The target is the YhcH/YjgK/YiaL family protein from Capnocytophaga canimorsus.

Target sequence: MIYDAINHWELYFKNPIFREIFNNLKTLDAQTPDGIYFACEQYQIRVMTYQTKEIPTIIESHQKEVDIHVVLAGEERIKLFGRKDVIVTNPYDAEKDCQFYKAVNPPVIDLHLTPKNMAVLFPQDIHQPQFIAETKSQTIKKVVVKVKEFVFGEH

Starting minibinder: MIKIPPLKFLKVLAKTYAEKETEEEFMEMLKKAYKPFLNTPEMKKLLKEVRKEFRKAKKELKKR

Here is the predicted structure of the unmutated complex.
């Protein structure tokens, strides 16, 4: 996983495609309607809205895609689990690129996601998003960029 | 379902693609990506503006 300021993206991403990704994120804001704004063979840009929760119910991982999580408005926490700390509840579904889990031990990492930073989650990263960041549930506007894993394997 | 993006979003794509693609390749990619909207007045206007931006970006690259 990568957790850093958004403006540090050049330290981690070598493929030229990431310059267009991060520059395009700057054109999206809290007023952008939910939906998919671009999709090609290498990546997809999706805007979504949800309420943060005290105990979010979804713990998941992916196999084909790397997630870049960027909040446009609001804040959340994303918690990460070790493989030994979860059990599979729903086996990997190739159509959705998702596997689901139930926690049997506490999370090992807690990421505070704000509009100033990003979380990059690789296929090995078992994650539970949508946690309340401070004291109260809030509506957040979020972008998830789904990047095919092979984009990272080139050169 | 894909959405029609704001013009500033498409301008960023144009500047990036001008470095590596021809105008024909870029416009074909956009037409494929936004196929459900190609016959709408909004998308036709956006595609004209984005084509101009691509040509401008190509011209600026030749100065370098």
């Amino acid at each position: 996983m990568i957790y850093d300021a958004i403006n540090h993206w050049e330290l981690y991403f070598k493929n030229p495609i990431f310059r267009e990704i991060f520059n395009n994120l700057k054109t999206l804001d809290a007023q952008t309607p939910d939906g998919i704004y671009f999709a090609c063979e290498q990546y997809q840009i999706r805007v979504m809205t949800y309420q943060t929760k005290e105990i979010p119910t979804i713990i998941e991982s992916h196999q084909k895609e790397v997630d870049i999580h960027v909040v446009l408005a609001g804040e959340e926490r994303i918690k990460l689990f070790g493989r030994k700390d979860v059990i599979v509840t729903n086996p990997y579904d190739a159509e959705k690129d998702c596997q689901f889990y139930k926690a049997v031990n506490p999370p090992v990492i807690d990421l505070h996601l704000t509009p100033k930073n990003m979380a990059v989650l690789f296929p090995q990263d078992i994650h539970q998003p949508q946690f309340i960041a401070e004291t109260k549930s809030q509506t957040i506007k979020k972008v998830v960029v789904k990047v095919k894993e092979f984009v990272f394997g080139e050169h | 379902m894909i959405k029609i993006p704001p013009l500033k979003f498409l301008k960023v794509l144009a500047k990036t693609y001008a470095e590596k693609e021809t105008e024909e390749e870029f416009m074909e990619m956009l037409k494929k990506a936004y196929k459900p909207f190609l016959n709408t007045p909004e998308m036709k206007k956006l595609l004209k503006e984005v084509r101009k931006e691509f040509r401008k970006a190509k011209k600026e690259l030749k100065k370098r």

Every structure and outcome here is computed, and nothing rests on a measurement.

Problem: The binder's Ile2, in its opening loop, rests against target Ile36 and Tyr37, while Tyr17, in helix 1, grazes target Glu20 and Phe38. What does I2K/Y17P do?

Solution: Predicted affinity is much lower, and the variant has no reliable pose. Lysine brings charge to a hydrophobic contact and proline tends to break helices, so either could be responsible. The starting design remains the incumbent, the best so far.

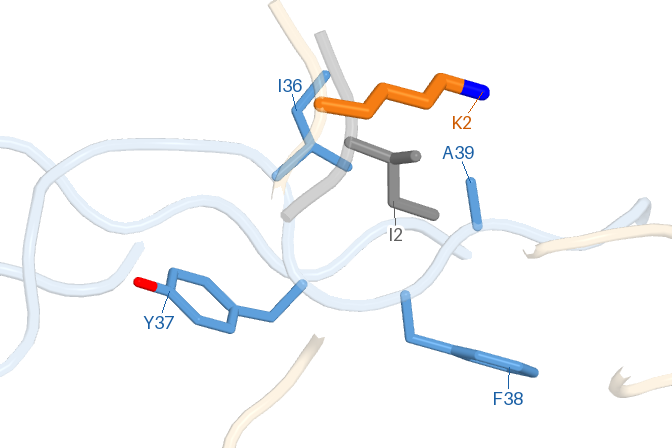
I2K, overlaid on the earlier pose, near target Ile36, Tyr37 and Phe38, with the old side chain gray, the new one orange and target residues blue. Only one of the repeated predictions is pictured each time, with dashes for its possible hydrogen bonds; the text follows the consensus of the predictions, so the two can differ.

Problem: Binder Pro6 lies against target Tyr37. Binder Leu13 packs against target Phe38, which Ala33 in helix 2 only brushes, and binder Glu19 has no lasting partner. How does P6A/L13M/E19F/A33V fare?

Solution: It is predicted to impair binding severely, and its placement is uncertain. Losing proline's rigidity may loosen the loop, though no single change can be blamed.

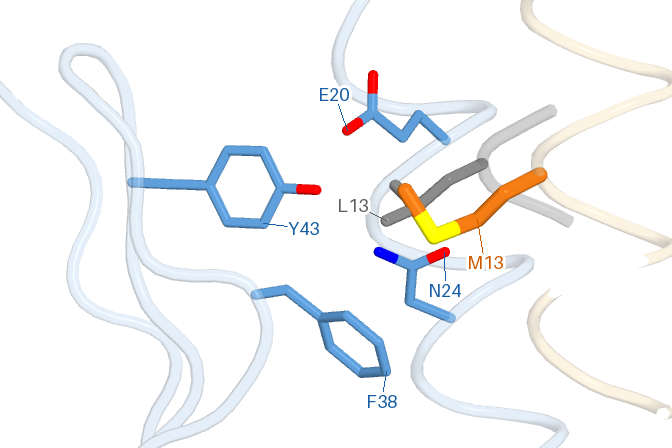
L13M beside target Glu20, Asn24, Phe38 and Tyr43.

Problem: Binder Phe9, in helix 1, nestles among target Asn24, Leu28, Tyr37, Phe38 and Ile45, and binder Tyr34 hydrogen-bonds to the backbone of target Tyr37. What follows from I2F/F9L/Y17I/Y34T, which replaces both along with Ile2 and Tyr17?

Solution: Predicted affinity is far lower, with no dependable pose. Leucine may not match the phenyl ring's fit, and threonine is probably too short to make tyrosine's hydrogen bond.

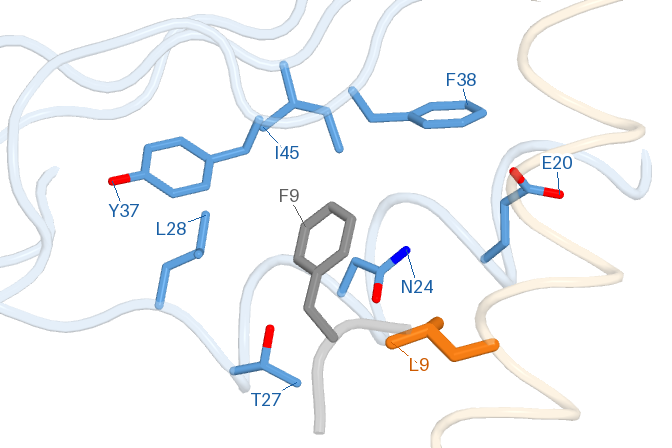
F9L, overlaid on the earlier pose, near target Asn24, Leu28, Tyr37, Phe38 and Ile45.

Problem: Binder Lys3 lies along target Gly35 and Tyr37 and forms a backbone-to-backbone hydrogen bond with target Ile36. Binder Pro5 skims that same tyrosine. What happens with K3W/P5I/Y17M/Y34F, which also alters the binder's Tyr17 and hydrogen-bonding Tyr34?

Solution: The step is predicted to impair binding greatly and yields no trustworthy pose. Phenylalanine lacks the hydroxyl of binder Tyr34, and tryptophan may be too bulky beside the target strand.

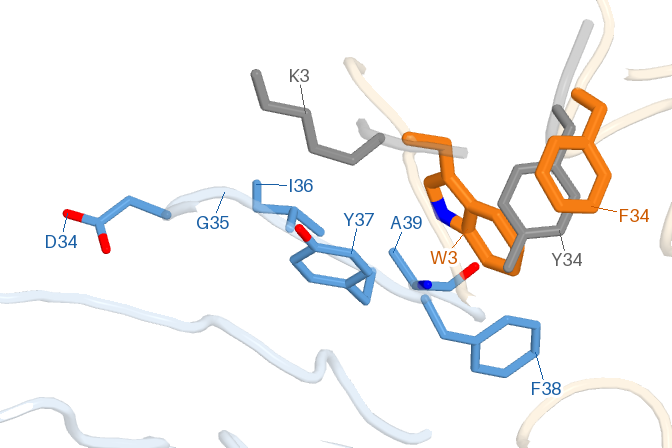
K3W and Y34F, overlaid on the earlier pose, along target Asp34 to Ala39.

Problem: Binder Lys20 lightly touches target Pro16. What if it changes in K3R/L13F/E19L/K20Y, along with binder Lys3 on the target strand, Leu13 against target Phe38, and the unpartnered Glu19?

Solution: Predicted affinity is again much lower. The pose is unresolved, so contacts cannot explain the loss. Helix 1 gives up charged side chains for larger or greasier ones, which may suit this surface poorly.

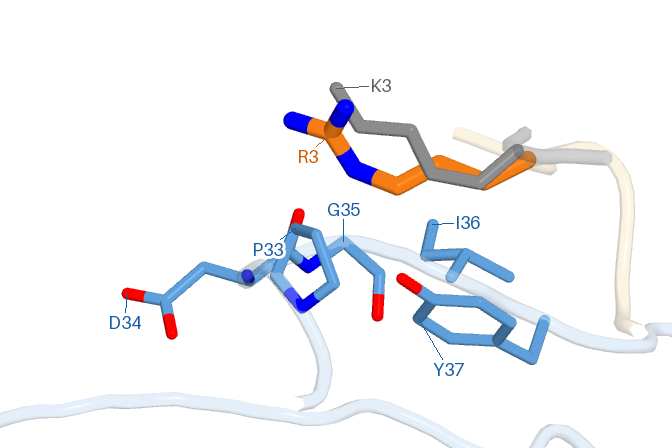
K3R, overlaid on the earlier pose, beside target Pro33 to Tyr37.

Problem: What comes of K3P/L13G, given binder Lys3's backbone bond to target Ile36 and binder Leu13's contact with target Phe38?

Solution: This pair is predicted to impair binding, and no clear pose emerges. Proline has no amide hydrogen to offer a strand, while glycine removes the packing side chain and favors helices less. Either could matter.

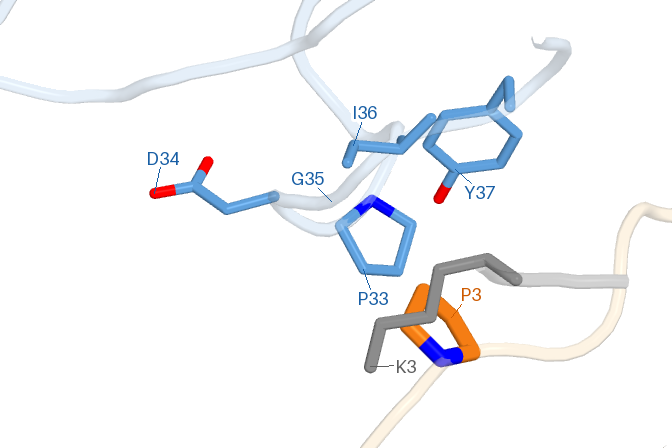
K3P, overlaid on the earlier pose, beside target Pro33 to Tyr37.

Problem: Binder Pro6 and Tyr34 both meet target Tyr37, binder Ala33 grazes target Phe38, and binder Glu19 has no regular contact. Where does P6L/E19K/A33I/Y34W lead?

Solution: Predicted affinity is far lower, and the binder cannot be placed reliably. Larger residues may crowd the target's aromatic pair, and tryptophan cannot put a hydrogen-bond donor where tyrosine does.

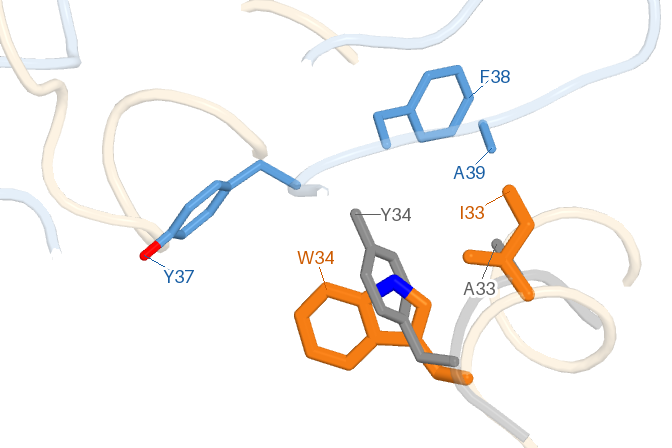
A33I and Y34W, overlaid on the earlier pose, near target Tyr37, Phe38 and Ala39.

Problem: In L13Q/E19D/P41E/L47F, only binder Leu13 has a consistent partner, target Phe38. Binder Glu19 has none, nor do Pro41 and Leu47 in helix 3. What is the effect?

Solution: Predicted affinity is lower, with an uncertain pose. Glutamine may replace leucine's packing poorly, but the other changes could also disturb the binder's own fold.

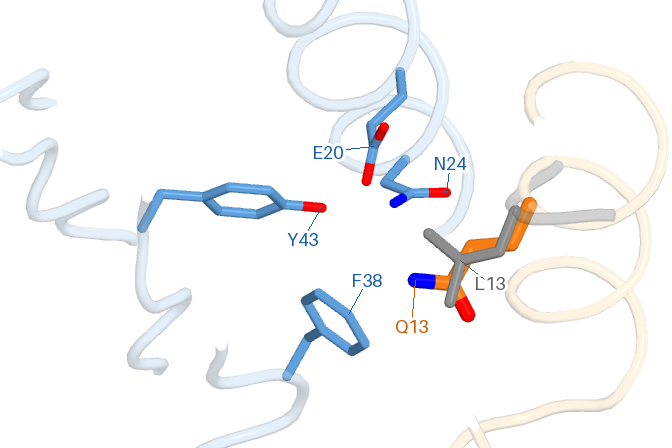
L13Q beside target Glu20, Asn24, Phe38 and Tyr43.

Problem: Binder Leu13 rests on target Phe38, and binder Tyr17 brushes target Glu20 and Phe38. What does L13N/Y17R do?

Solution: It is predicted to improve binding greatly and becomes the incumbent. Binder Arg17 forms a salt bridge with target Glu20, while binder Asn13 packs against that glutamate and hydrogen-bonds to target Asn24. Binder Val12 also gains contact with target Glu20, and binder Tyr34 with target Phe38. The likely lesson is that this polar target helix welcomes complementary partners, although the two changes share the credit.

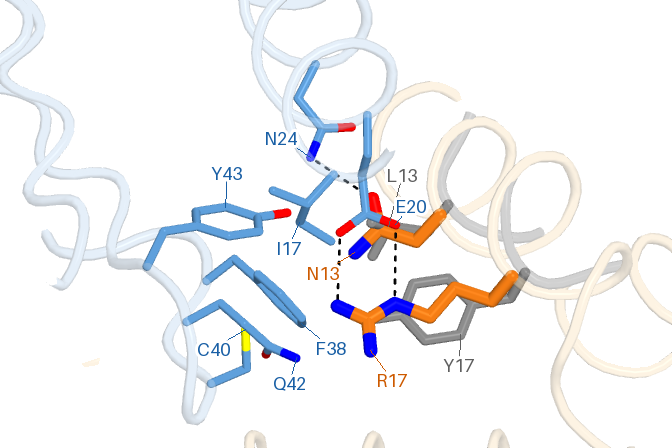
L13N and Y17R near target Glu20, Asn24 and Phe38.

Problem: Binder Ile2 now touches target Ile36 and Phe38, and binder Ile4 skims target Tyr37. Binder Phe9 sits in its largely hydrophobic pocket, and Val12 meets target Glu20, Asn23 and Asn24. How does I2R/I4Q/F9Y/V12H compare?

Solution: Predicted affinity is much lower, and the pose is in doubt. Every change adds polarity to a nonpolar side chain. Tyrosine's hydroxyl, for instance, may find neither room nor a partner in the pocket.

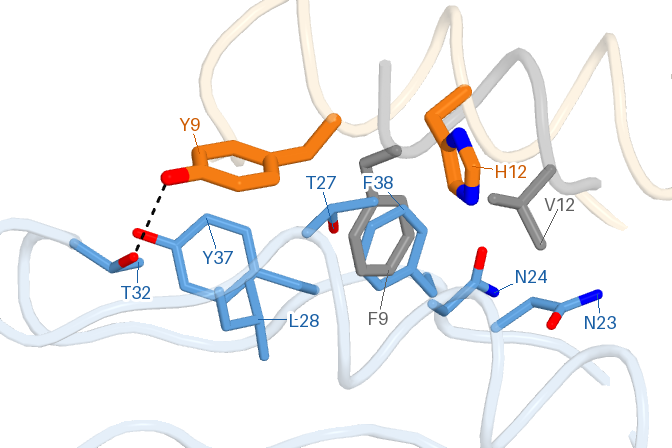
F9Y and V12H near target Asn23, Asn24, Leu28, Tyr37 and Phe38.

Problem: Binder Lys3 follows target Gly35 to Tyr37, and binder Lys8 leans on target Thr27. Binder Asn13 and Thr16 both touch target Glu20, with Asn13 also bonding to target Asn24. What results from K3N/K8S/N13L/T16I?

Solution: Predicted affinity is higher, making this the incumbent. Binder Asn3 keeps the backbone bond to target Ile36 and the packing on Tyr37, and adds hydrogen bonds to that tyrosine and the backbone of target Asp34. Binder Ile16 spreads across target Arg19, Glu20 and Asn23, and Ser8 still touches target Thr27. The restored Leu13 gives up the hydrogen bond but packs against target Glu20 and Phe38.

Elsewhere, binder Ile2 regains target Tyr37 as Phe9 loses it, and binder Val12 leaves target Glu20. The extra loop bonds and broader helix packing plausibly drive the gain. Leucine's return also suggests that Arg17 mattered more than Asn13 earlier.

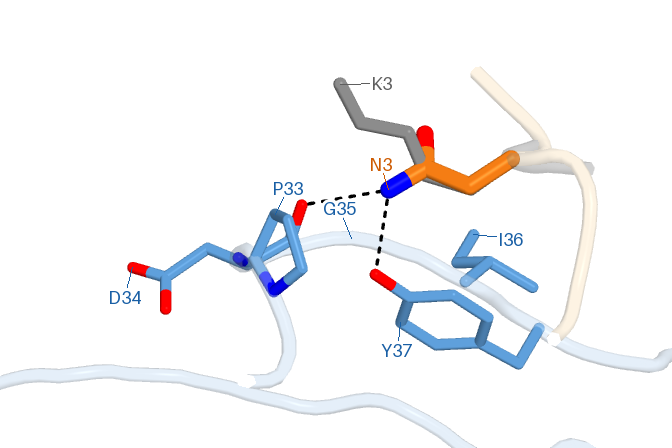
K3N beside target Asp34, Gly35, Ile36 and Tyr37.

Problem: Binder Asn3 hydrogen-bonds to target Asp34, Ile36 and Tyr37, and binder Val12 packs against target Asn23 and Asn24. Binder Arg17 pairs with target Glu20, while Glu60 in helix 3 has no stable contact. What about N3R/V12A/R17K/E60K?

Solution: It is predicted to impair binding sharply. Binder Arg3 lies against target Gly35 and Tyr37 and keeps the backbone bond to Ile36, but loses asparagine's other hydrogen bonds. Binder Ala12 only grazes the target helix, and Ser8 slips off target Thr27. Binder Lys17 retains the salt bridge and Lys60 stays unpartnered, so the lost bonds and thinner packing are the likelier causes.

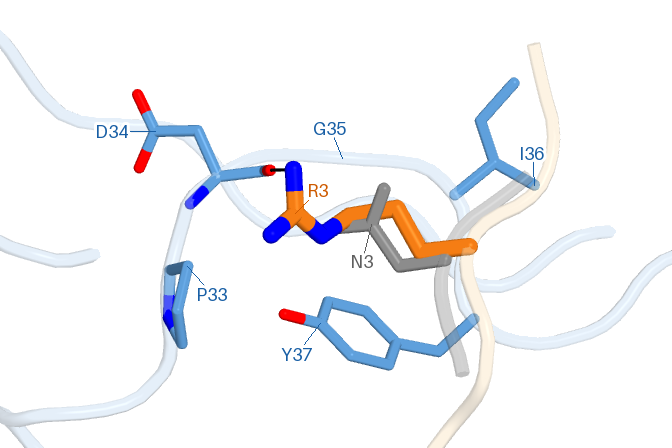
N3R beside target Asp34, Gly35, Ile36 and Tyr37.

Problem: Alongside the hydrogen-bonding binder Asn3, N3F/F9M/K20Y/A33I replaces binder Phe9, now against target Asn24, Leu28, Phe38 and Ile45. It also alters binder Lys20, near target Pro16, and Ala33, near target Phe38 and Ala39. What is the outcome?

Solution: Predicted affinity is far lower, without a credible pose. Phenylalanine cannot supply asparagine's side-chain hydrogen bonds, and flexible methionine may substitute poorly for a flat ring.

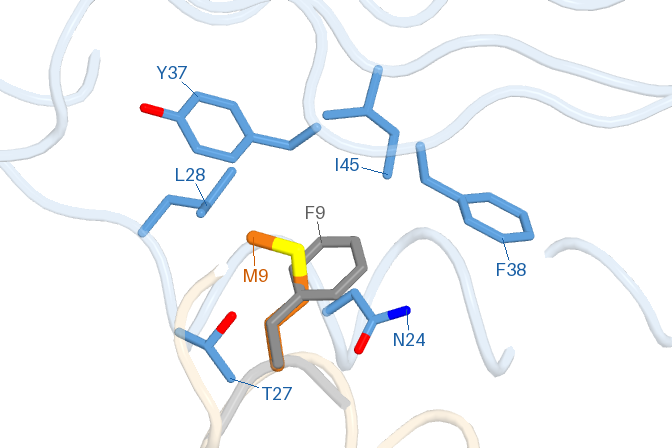
F9M, overlaid on the earlier pose, near target Asn24, Leu28, Phe38 and Ile45.

Problem: Binder Ser8 touches target Thr27, next to the pocket holding binder Phe9, while binder Lys20 and Ala33 make only glancing contact. How does S8V/F9L/K20I/A33Q perform?

Solution: The step is predicted to impair binding heavily and leaves the pose unsettled. Leucine at binder position 9 again accompanies a large loss, consistent with a preference for phenylalanine, though it is not tested alone.

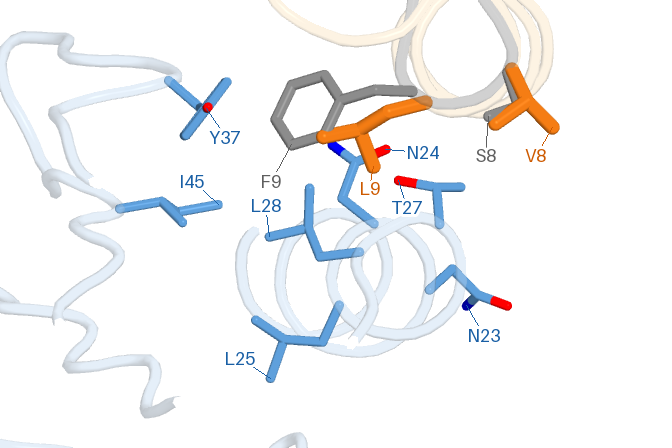
F9L and S8V, overlaid on the earlier pose, near target Asn24, Thr27, Leu28 and Ile45.

Problem: Binder Ile16 covers target Arg19, Glu20 and Asn23, with binder Lys20 brushing target Pro16. What happens when N3G/F9A/I16F/K20L changes both, together with the strand-bonding Asn3 and pocket-filling Phe9?

Solution: Predicted affinity is much lower, and no pose is convincing. Glycine and alanine strip away side chains that probably anchor the binder, which leaves the effect of the other changes unclear.

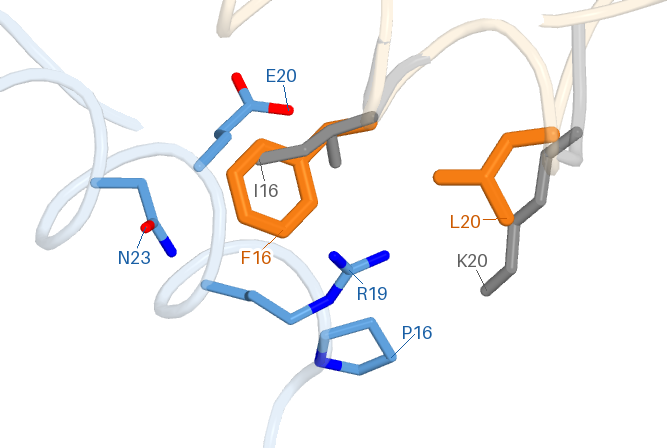
I16F and K20L, overlaid on the earlier pose, near target Pro16, Arg19, Glu20 and Asn23.

Problem: In the incumbent, binder Glu19 forms a salt bridge with target Arg19. Binder Ile2 packs against target Ile36 and Tyr37, Leu13 meets target Glu20 and Phe38, and Ala33 skims target Phe38 and Ala39. What does I2T/L13A/E19S/A33E bring?

Solution: It is predicted to impair binding substantially, with no secure placement. Serine cannot form the salt bridge, and threonine and alanine offer less surface, so several losses may add up.

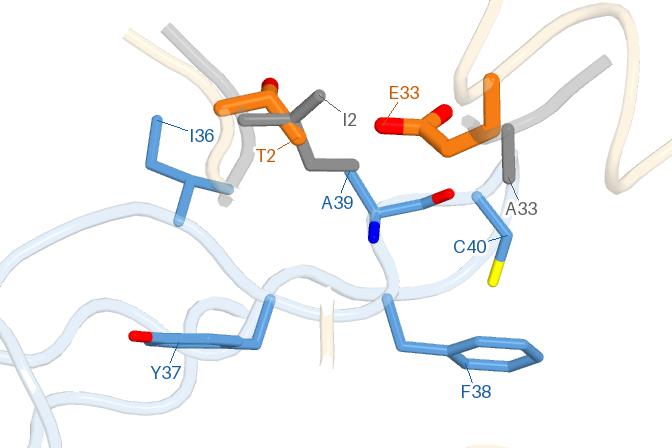
I2T and A33E along target Ile36 to Cys40.

Problem: Binder Ile4 only skims target Tyr37, whereas binder Phe9 is set among target Asn24, Leu28, Phe38 and Ile45. What is the effect of I4E/F9W?

Solution: Predicted affinity is far lower, and the pose is unreliable. Tryptophan may overfill the pocket, although a new charge in the loop could contribute.

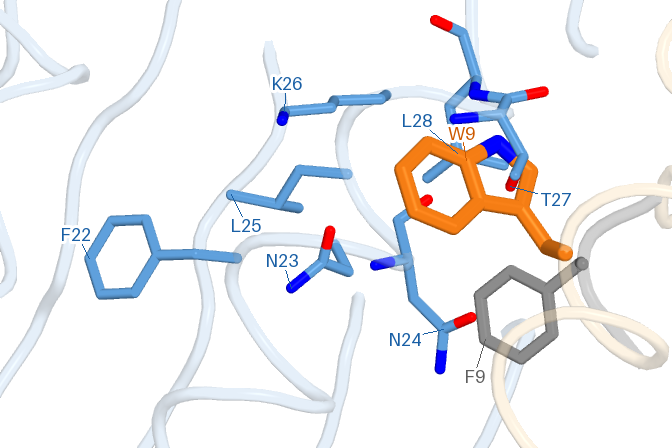
F9W, overlaid on the earlier pose, beside target Phe22 to Leu28.

The best design overall carries K3N/K8S/T16I/Y17R, with Leu13 restored. Its predicted affinity is much higher than the starting design's, and its interface is modelled with confidence.

Final design: MINIPPLSFLKVLAKIRAEKETEEEFMEMLKKAYKPFLNTPEMKKLLKEVRKEFRKAKKELKKR

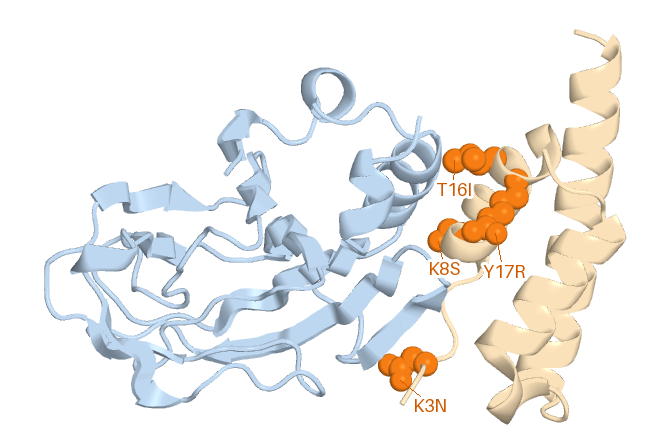
The whole final complex, with the target pale blue, the binder pale orange and side chains that differ from the start as orange spheres.

Along the target's Asp34 to Tyr37 stretch, the predictions favor a short hydrogen-bonding side chain, binder Asn3, flanked by the nonpolar Ile2 and Pro6. In the pocket around target Leu28, Phe38 and Ile45, they favor binder Phe9. Binder Leu13 and Met29 cover target Phe38, and binder Tyr34 bonds to the backbone of target Tyr37.

On the target helix, they favor packing by binder Ser8, Val12 and Ile16, together with complementary charges: binder Arg17 for target Glu20, and binder Glu19 for target Arg19.

They argue against replacing binder Phe9 or Tyr34, putting polar residues at position 2, exchanging Asn3 for a side chain that cannot keep its bonds, or shrinking Val12 and Leu13 to alanine. Because every step combines changes, these preferences remain inferences.